# Substitutions in a nanobody against a Pseudomonas DUF2846 protein

The target is a DUF2846 domain-containing protein from Pseudomonas, and the sequence used here may cover only one domain of it. The site is a group of beta strands and their adjoining loops, with a mix of polar, charged and hydrophobic side chains.

Target sequence: MKRTVGLLALIGALHGCASVPMGDQATDNEMKRFGTIPDMSRIYIYRNETMGAAIKMTVTIDGRVIGATAANTYLVADVPAGPHTIGSDAENLTMLKVNTLPGKNIYVWQEVKMGFGYARSQLHLVPEAEGKEGVLETKLASSL

The binder is a 112-residue nanobody (VHH), numbered sequentially along the chain rather than by an antibody scheme.

Starting design: EVQLVESGGGLVQAGGSLRLSCVASGITFGINFMAWYRQPPGNERDWVATIQGEGLYYADSVKGRFTVSRDNAKNTLYLQMNSLEPEDTATYYCWDPKKLIWGQGTLVTVSS

A model of the two together, with the target as the first chain:
């Protein structure tokens, strides 16, 4: 069973060794087509760092928990167009207010700042090209 | 160890009010982040309200009728429920999203 141990380690590395539940591959593939919804906005929240793999960060939209991220994961949510507040809970709680437009996706980078014995986060609204690239580096985590 | 205990549920007539309490023992509320959920009989657990930092957030079905608040001196989360309707009948839970800890729930029954 030595091949199985090696495979498990490789699988863990490919999925970022996350301690969060992972989304299914078909949904990950579909979300990575970056489709739009005419009357809604799709919000991508991603972490594309390789450090902090054991650190989970809870993500909220308008106070509702949508899931948790780990290193090299993303979450996605569809919301009505208009004002929204995105939250990231780690050692600190950070909030980002955005105003979304119908049929437009937005991309939020969840920056992880590692310190000695702690991890903090900060949220950034990023340009579409940068956001798509960042999401493509990651894998879908399960939504709650 | 962290425990969440809800109270204040009961039977109330439609149009009435109740205040639910959730006492958190063994912790301060994390970085000021807790939520109320409810589970109607035979249904899934639904989000109701969240206090997150200075932000107060509500499900559309309860906006304007329910108010979430916190008393840090008592480590207690509150849900003030006004203008109750029969569809508000549910077991109400408080939730610590950071610790992933649920309370045991308190039953609210709203009669016609």
């Amino acid at each position: 069973m030595k091949r199985t141990v090696g495979l498990l380690a490789l699988i863990g590395a490919l999925h970022g060794c996350a301690s969060v539940p992972m989304g299914d591959q078909a949904t990950d593939n579909e979300m990575k087509r970056f489709g739009t919804i005419p009357d809604m906005s799709r919000i991508y929240i991603y972490r594309n760092e390789t450090m902090g793999a054991a650190i989970k960060m809870t993500v909220t939209i308008d106070g509702r928990v949508i899931g948790a991220t780990a290193a090299n994961t993303y979450l996605v949510a569809d919301v009505p167009a208009g004002p929204h507040t995105i939250g990231s809970d780690a050692e600190n709680l950070t909030m980002l207010k955005v105003n979304t437009l119908p049929g437009k996706n937005i991309y939020v980078w969840q920056e992880v700042k590692m310190g000695f014995g702690y991890a903090r986060s900060q949220l950034h609204l990023v340009p579409e090209a940068e956001g798509k690239e960042g999401v493509l580096e990651t894998k879908l985590a399960s939504s709650l | 160890e962290v425990q969440l205990v809800e109270s204040g549920g009961g039977l109330v007539q439609a149009g009435g009010s109740l205040r639910l309490s959730c006492v958190a023992s063994g912790i301060t509320f994390g970085i000021n982040f807790m939520a109320w959920y409810r589970q109607p009989p035979g249904n899934e657990r639904d989000w109701v309200a969240t206090i997150q930092g200075e932000g107060l957030y509500y499900a559309d079905s309860v906006k304007g009728r329910f108010t979430v608040s916190r008393d840090n001196a008592k480590n207690t989360l509150y849900l003030q429920m006004n203008s109750l309707e029969p569809e508000d009948t549910a077991t109400y839970y408080c939730w610590d999203p950071k610790k992933l800890i649920w309370g045991q729930g308190t039953l609210v029954t709203v009669s016609s």

At the start, the binder's CDR1 meets the target through F33, CDR2 through T50, Q52 and Y57, and CDR3 through W95, P97 and K98. Framework residue W47 rests against target G63 and R64. Each mutant is made from, and compared with, the best design so far, called the incumbent. All structures and binding changes here are computed, and none is confirmed by measurement.

## 1. T50->V

Binder T50, in CDR2, lies against target G63 and hydrogen-bonds to its backbone. Predicted binding after T50->V is much weaker. The mutant has no reliable pose. Valine keeps threonine's shape but lacks its hydroxyl, so the lost hydrogen bond is a likely cause. The starting design remains the incumbent.

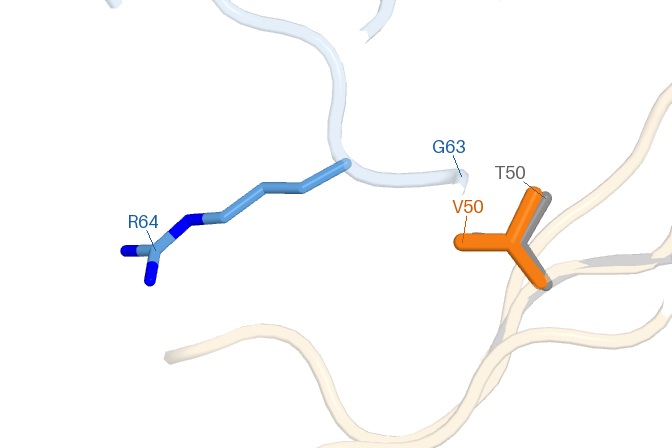
T50->V overlaid on the earlier pose near target G63 and R64, with the old side chain in gray, the new one in orange and target residues in blue. Here and below, any dashes link polar atoms that lie close in one sampled model; some don't hold up in repeat predictions, and the text doesn't count them.

## 2. Y57->R

Binder Y57, also in CDR2, covers target D62, G63 and M95. Bottom line on Y57->R: far poorer predicted binding. The mutant cannot be placed on the target with confidence. Arginine could in principle pair with D62, but a flexible, charged chain is probably a poor replacement for a flat ring here. Y57 stays.

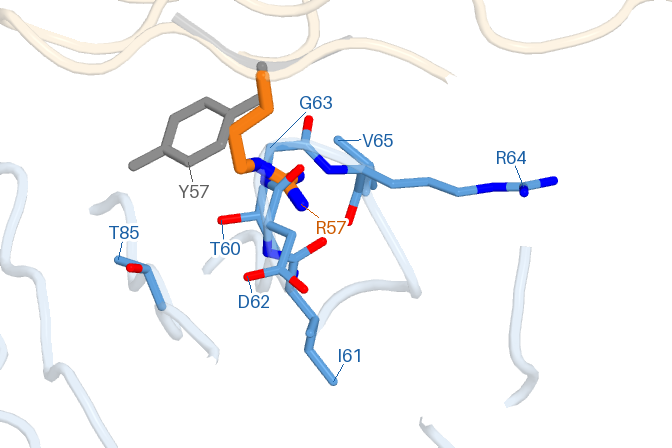
Y57->R overlaid on the earlier pose, with target residues including D62, G63, R64 and T85.

## 3. I31->S

Binder I31, in CDR1, has no consistent contact with the target. I31->S likely makes the nanobody a much looser binder than the incumbent. No dependable pose emerges, and the contacts do not explain why. Isoleucine may help hold CDR1 in shape. The substitution is dropped.

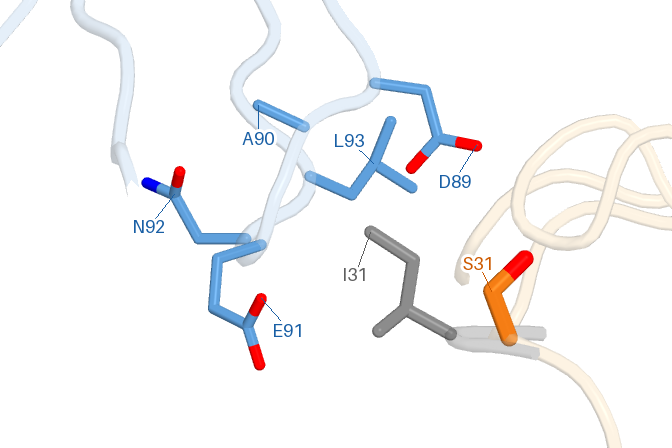
I31->S, shown with target D89, A90, E91, N92 and L93.

## 4. Q52->T

Binder Q52, in CDR2, hydrogen-bonds to target T60 and sits against T60, L93 and M95. Introduced into this binder, Q52->T is a large setback for predicted binding. The mutant's placement is uncertain. Threonine can still form hydrogen bonds, but it is short and branched, and probably cannot reach across this patch. The incumbent is unchanged.

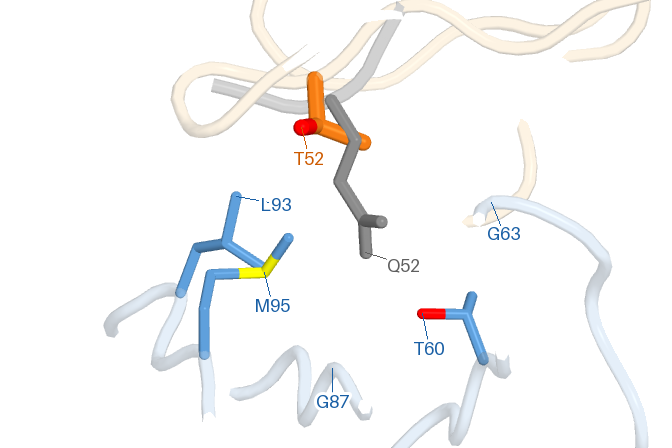
Q52->T overlaid on the earlier pose, with target T60, L93 and M95 among the residues drawn.

## 5. I31->F + T50->I

Binder I31 makes no steady target contact, while T50 touches target G63 and bonds to its backbone. Where I31->F + T50->I is made, predicted affinity falls steeply. There is no trustworthy pose. Isoleucine, like valine, removes the hydroxyl at position 50, which may be enough to explain the loss, but the two effects cannot be separated. Neither substitution is kept.

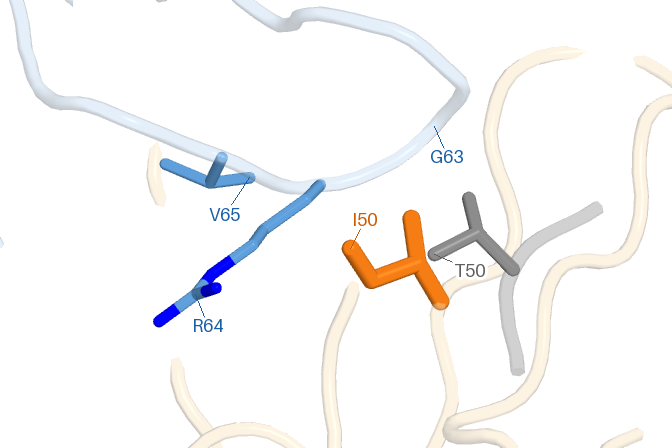
The T50->I substitution of this mutant, with target G63, R64 and V65.

## 6. Q52->M

Binder Q52 spans target T60, L93 and M95, with a hydrogen bond to T60. Entry note: the Q52->M mutant is predicted to bind far more tightly than the incumbent. M52 gives up the hydrogen bond but still touches all three residues, and binder K98 gains a salt bridge with target D89. Methionine has about the reach of glutamine, and its nonpolar end probably suits L93 and M95 better. Together with the threonine result, this suggests that length and hydrophobicity matter more here than hydrogen bonding. This mutant becomes the incumbent.

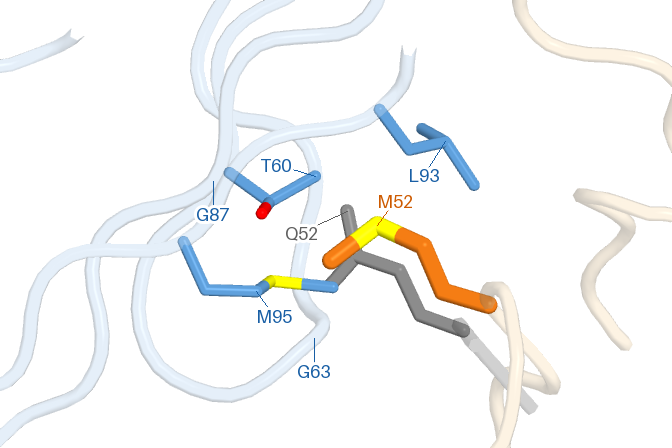
Q52->M, with target T60, G63, G87, L93 and M95.

## 7. G53->R

Binder G53, in CDR2, only grazes target L93. Modelled binding after G53->R is much weaker. R53 also does little more than brush L93, and a new contact between binder W95 and target L144 does not compensate. The contacts leave the loss unexplained, though a positive charge with no partner may be unwelcome beside this hydrophobic patch. G53 stays.

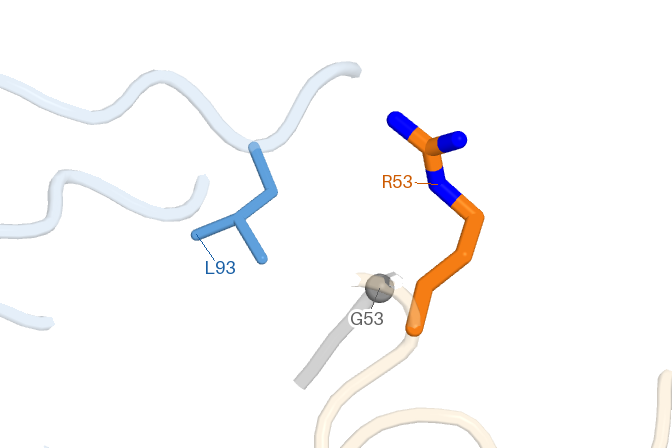
G53->R beside target L93.

## 8. L100->E

Binder L100, in CDR3, makes only marginal contact with target K56. Bottom line on L100->E: improved predicted binding. E100 forms a salt bridge with K56. The likely gain comes from replacing a little-used hydrophobic side chain with a carboxylate that complements the lysine. The incumbent now carries Q52->M + L100->E.

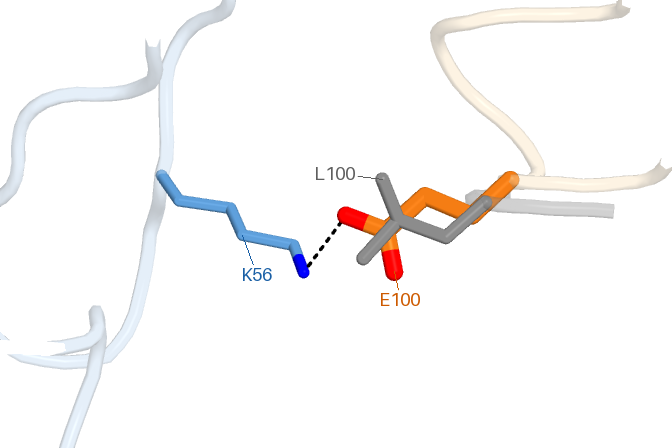
L100->E beside target K56.

## 9. P97->F

Binder P97, in CDR3, rests on target V65. P97->F is expected to make the nanobody a much looser binder than the incumbent. F97 still touches V65, but other contacts change. Binder F33 loses target T58 and V65 while picking up L93, and binder M52 loses target T60. The large ring seems to push its neighbors out of position, and removing proline may also loosen the loop. P97 stays.

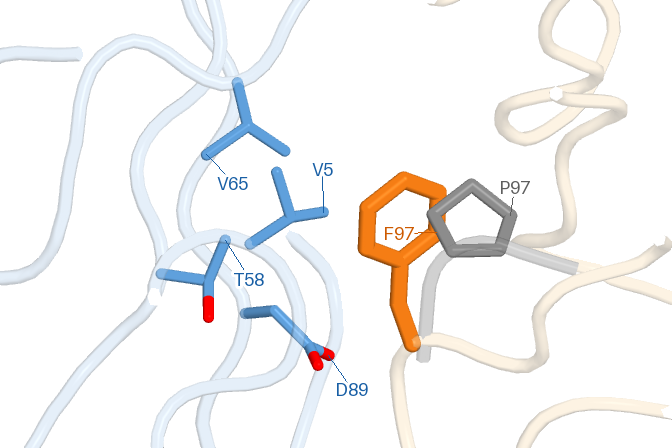
P97->F, with target V5, T58, V65 and D89.

## 10. Y57->E

In the incumbent, binder Y57 lies over target D62 and G63. Introduced here, Y57->E is a major setback for computed binding. E57 reaches the same two residues, but it offers no ring and brings a negative charge close to D62. Since arginine also fares badly, the missing ring is the likelier common cause, with repulsion perhaps adding to it. The substitution is dropped.

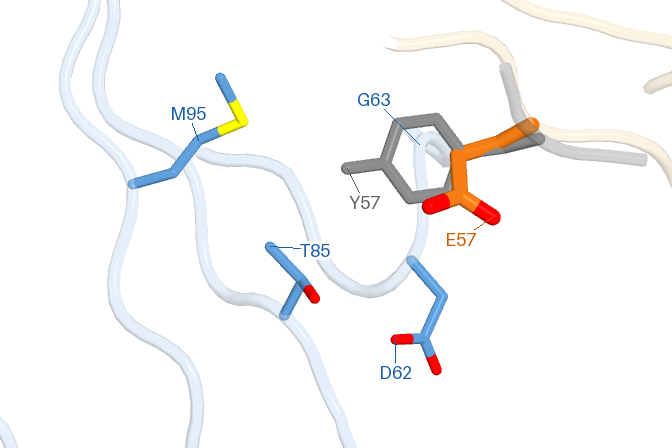
Y57->E, with target D62, G63, T85 and M95.

## 11. K98->W

Binder K98, in CDR3, forms a salt bridge with target D89 and a hydrogen bond to the backbone of A90. Where K98->W is made, modelled affinity drops sharply. The binder shifts on the target, and W98 merely skims K56 and T58. Both polar links are gone, which suggests that the lysine helps fix CDR3 in place. K98 is retained.

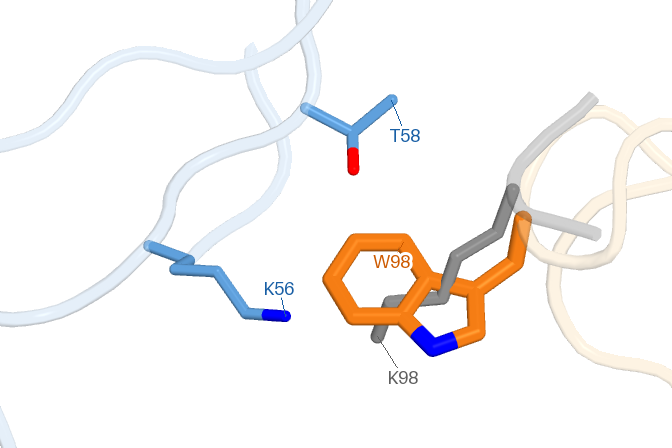
K98->W near target K56 and T58, with the old binder overlaid on the new pose.

## 12. F33->Y + P97->L

Binder F33, in CDR1, contacts target T58, T60, V65 and D89, and binder P97 shares V65 with it. Entry note: the F33->Y + P97->L mutant is predicted to bind far less tightly than the incumbent. It has no well-defined pose. Both side chains grow and may crowd each other around V65. Replacing P97 alone has already proved costly in the predictions, so the tyrosine cannot be judged separately. Neither change is carried forward.

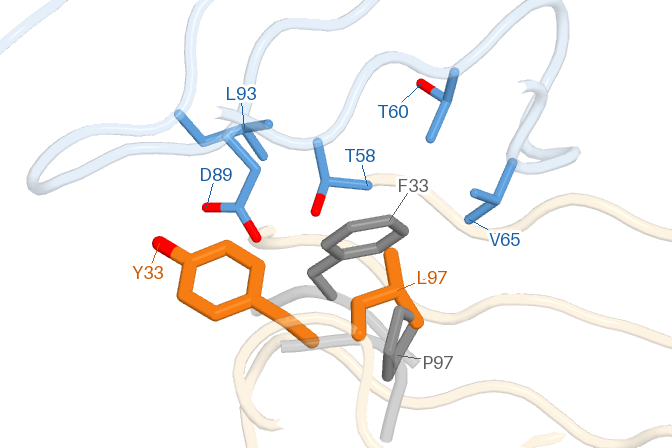
F33->Y + P97->L, with target T58, T60, V65, D89 and L93.

## 13. E100->F

Binder E100 holds a salt bridge with target K56. Predicted binding after E100->F is weaker. F100 touches target L144 instead, a hydrophobic contact that apparently does not repay the lost charge pair. With leucine and phenylalanine both behind glutamate, the position seems to favor a partner for K56. E100 stays.

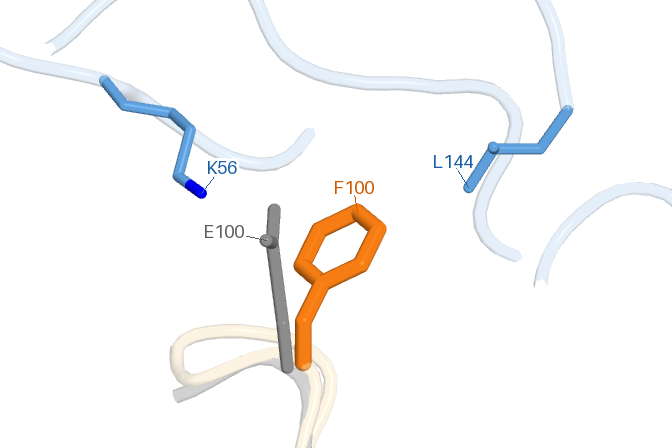
E100->F near target K56 and L144, with the old binder overlaid on the new pose.

## 14. T50->N

Binder T50 still sits snugly against target G63 and bonds to its backbone. Bottom line on T50->N: much poorer predicted binding. N50 keeps a hydrogen bond to that backbone but loses the close fit, and binder M52 now touches G63. Valine offers the shape without the bond, and asparagine the bond without the shape, so threonine probably succeeds by supplying both. The incumbent is unchanged.

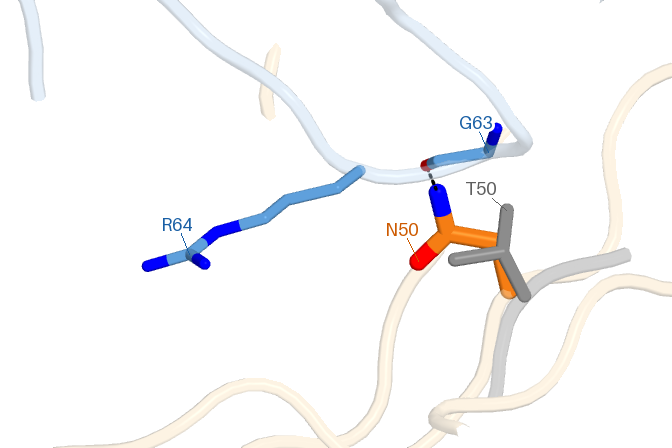
T50->N, with target G63 and R64.

## 15. G55->E + Y57->F

Binder G55, in CDR2, has no lasting target contact, and Y57 covers target D62 and G63. G55->E + Y57->F likely makes the nanobody a tighter binder than the incumbent. E55 lies along target M95 and forms a salt bridge with K97. F57 keeps the ring against D62 and G63 and adds T85. Either the new charge pair or the ring's fit could account for the gain, and neither substitution is tested alone. Both join Q52->M + L100->E in the incumbent.

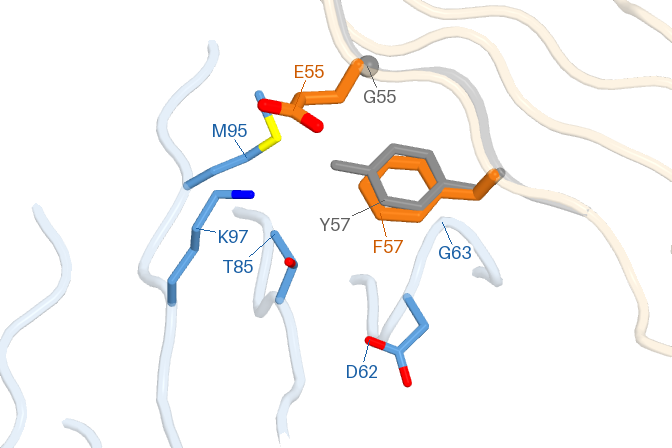
G55->E + Y57->F, with target D62, G63, T85, M95 and K97.

## 16. F57->I

Binder F57 spreads across target D62, G63 and T85. Introduced into this binder, F57->I is a large setback for predicted binding. I57 touches only G63. Hydrophobicity alone appears insufficient, as a short, branched side chain cannot cover the same surface as a ring. F57 stays.

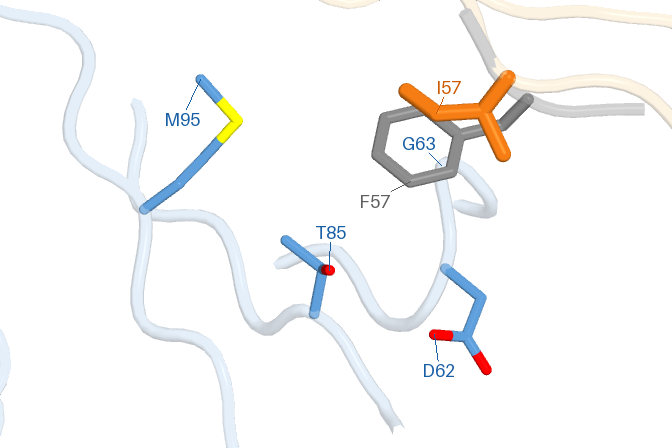
F57->I, with target D62, G63, T85 and M95.

## 17. F57->M

The substitution again replaces the binder ring that contacts target D62, G63 and T85. Where F57->M is made, computed affinity declines. M57 keeps D62 and G63 but misses T85, while binder M52 gains target G87. The loss is smaller than with isoleucine, plausibly because methionine's length recovers some of the ring's coverage. The incumbent keeps F57.

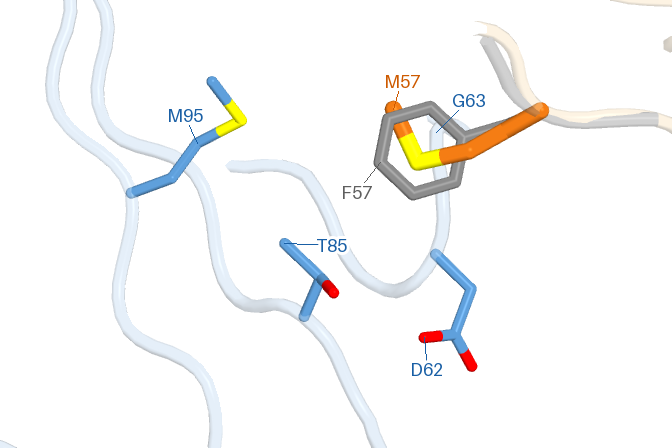
F57->M, with target D62, G63, T85 and M95.

## 18. G53->I

Binder G53 sits at the fringe of the interface, in faint contact with target L93. Entry note: the G53->I mutant is predicted to bind about as tightly as the incumbent. I53 settles against target L93 and M95, and binder F33 also reaches L93, yet the added contacts bring no clear benefit. Because isoleucine is tolerated, the loss with arginine probably reflects its charge or length rather than a strict need for glycine. The substitution is not adopted.

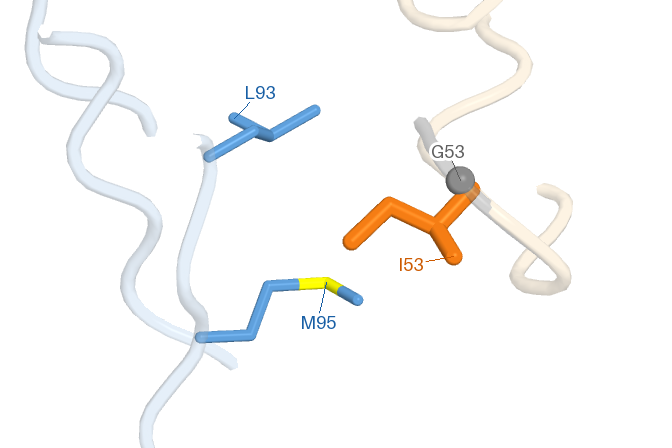
G53->I, with target L93 and M95.

## The final design

The best design is mutant 15, which carries Q52->M + G55->E + Y57->F + L100->E. Its predicted binding is far stronger than that of the starting design, and its interface is modelled with confidence.

Final sequence: EVQLVESGGGLVQAGGSLRLSCVASGITFGINFMAWYRQPPGNERDWVATIMGEELFYADSVKGRFTVSRDNAKNTLYLQMNSLEPEDTATYYCWDPKKEIWGQGTLVTVSS

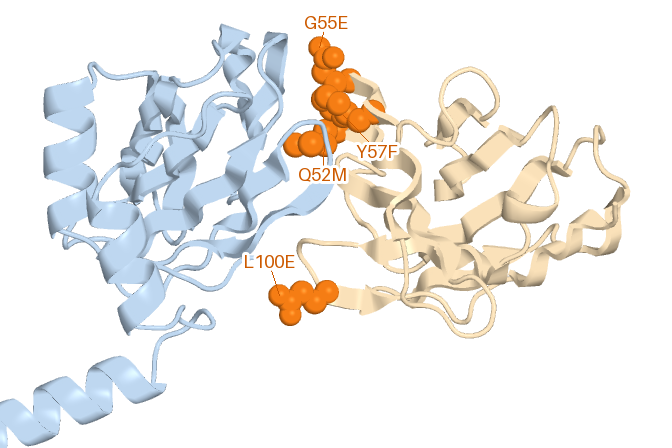
The whole final complex, with the target in pale blue, the binder in pale orange and the side chains that differ from the start as orange spheres.

## What this target wants from a binder

The predictions favor a closely fitted CDR2. Binder position 50 does best as threonine, which both fits against target G63 and bonds to its backbone. Position 52 suits a long, nonpolar side chain such as methionine across target T60, L93 and M95. Position 57 needs an aromatic ring over target D62 and G63, with phenylalanine also reaching T85.

Around these, the predictions favor acidic side chains facing the target's lysines. Binder E100 pairs with target K56, and E55 pairs with K97, although the benefit of E55 is seen only together with F57. Binder K98 is worth keeping for its bond to the backbone of target A90; its salt bridge with D89 appears in some models but not the final one. Binder P97 supplies a compact contact with target V65. Binder F33, W47 and W95 complete the interface, but none is varied alone.

The predictions argue against short branched residues at binder positions 52 and 57, charge at 57, arginine at 53, bulky rings at 97 and 98, and hydrophobic residues in place of E100. Serine at 31 also fares badly, so a residue without steady target contacts is not necessarily free to change.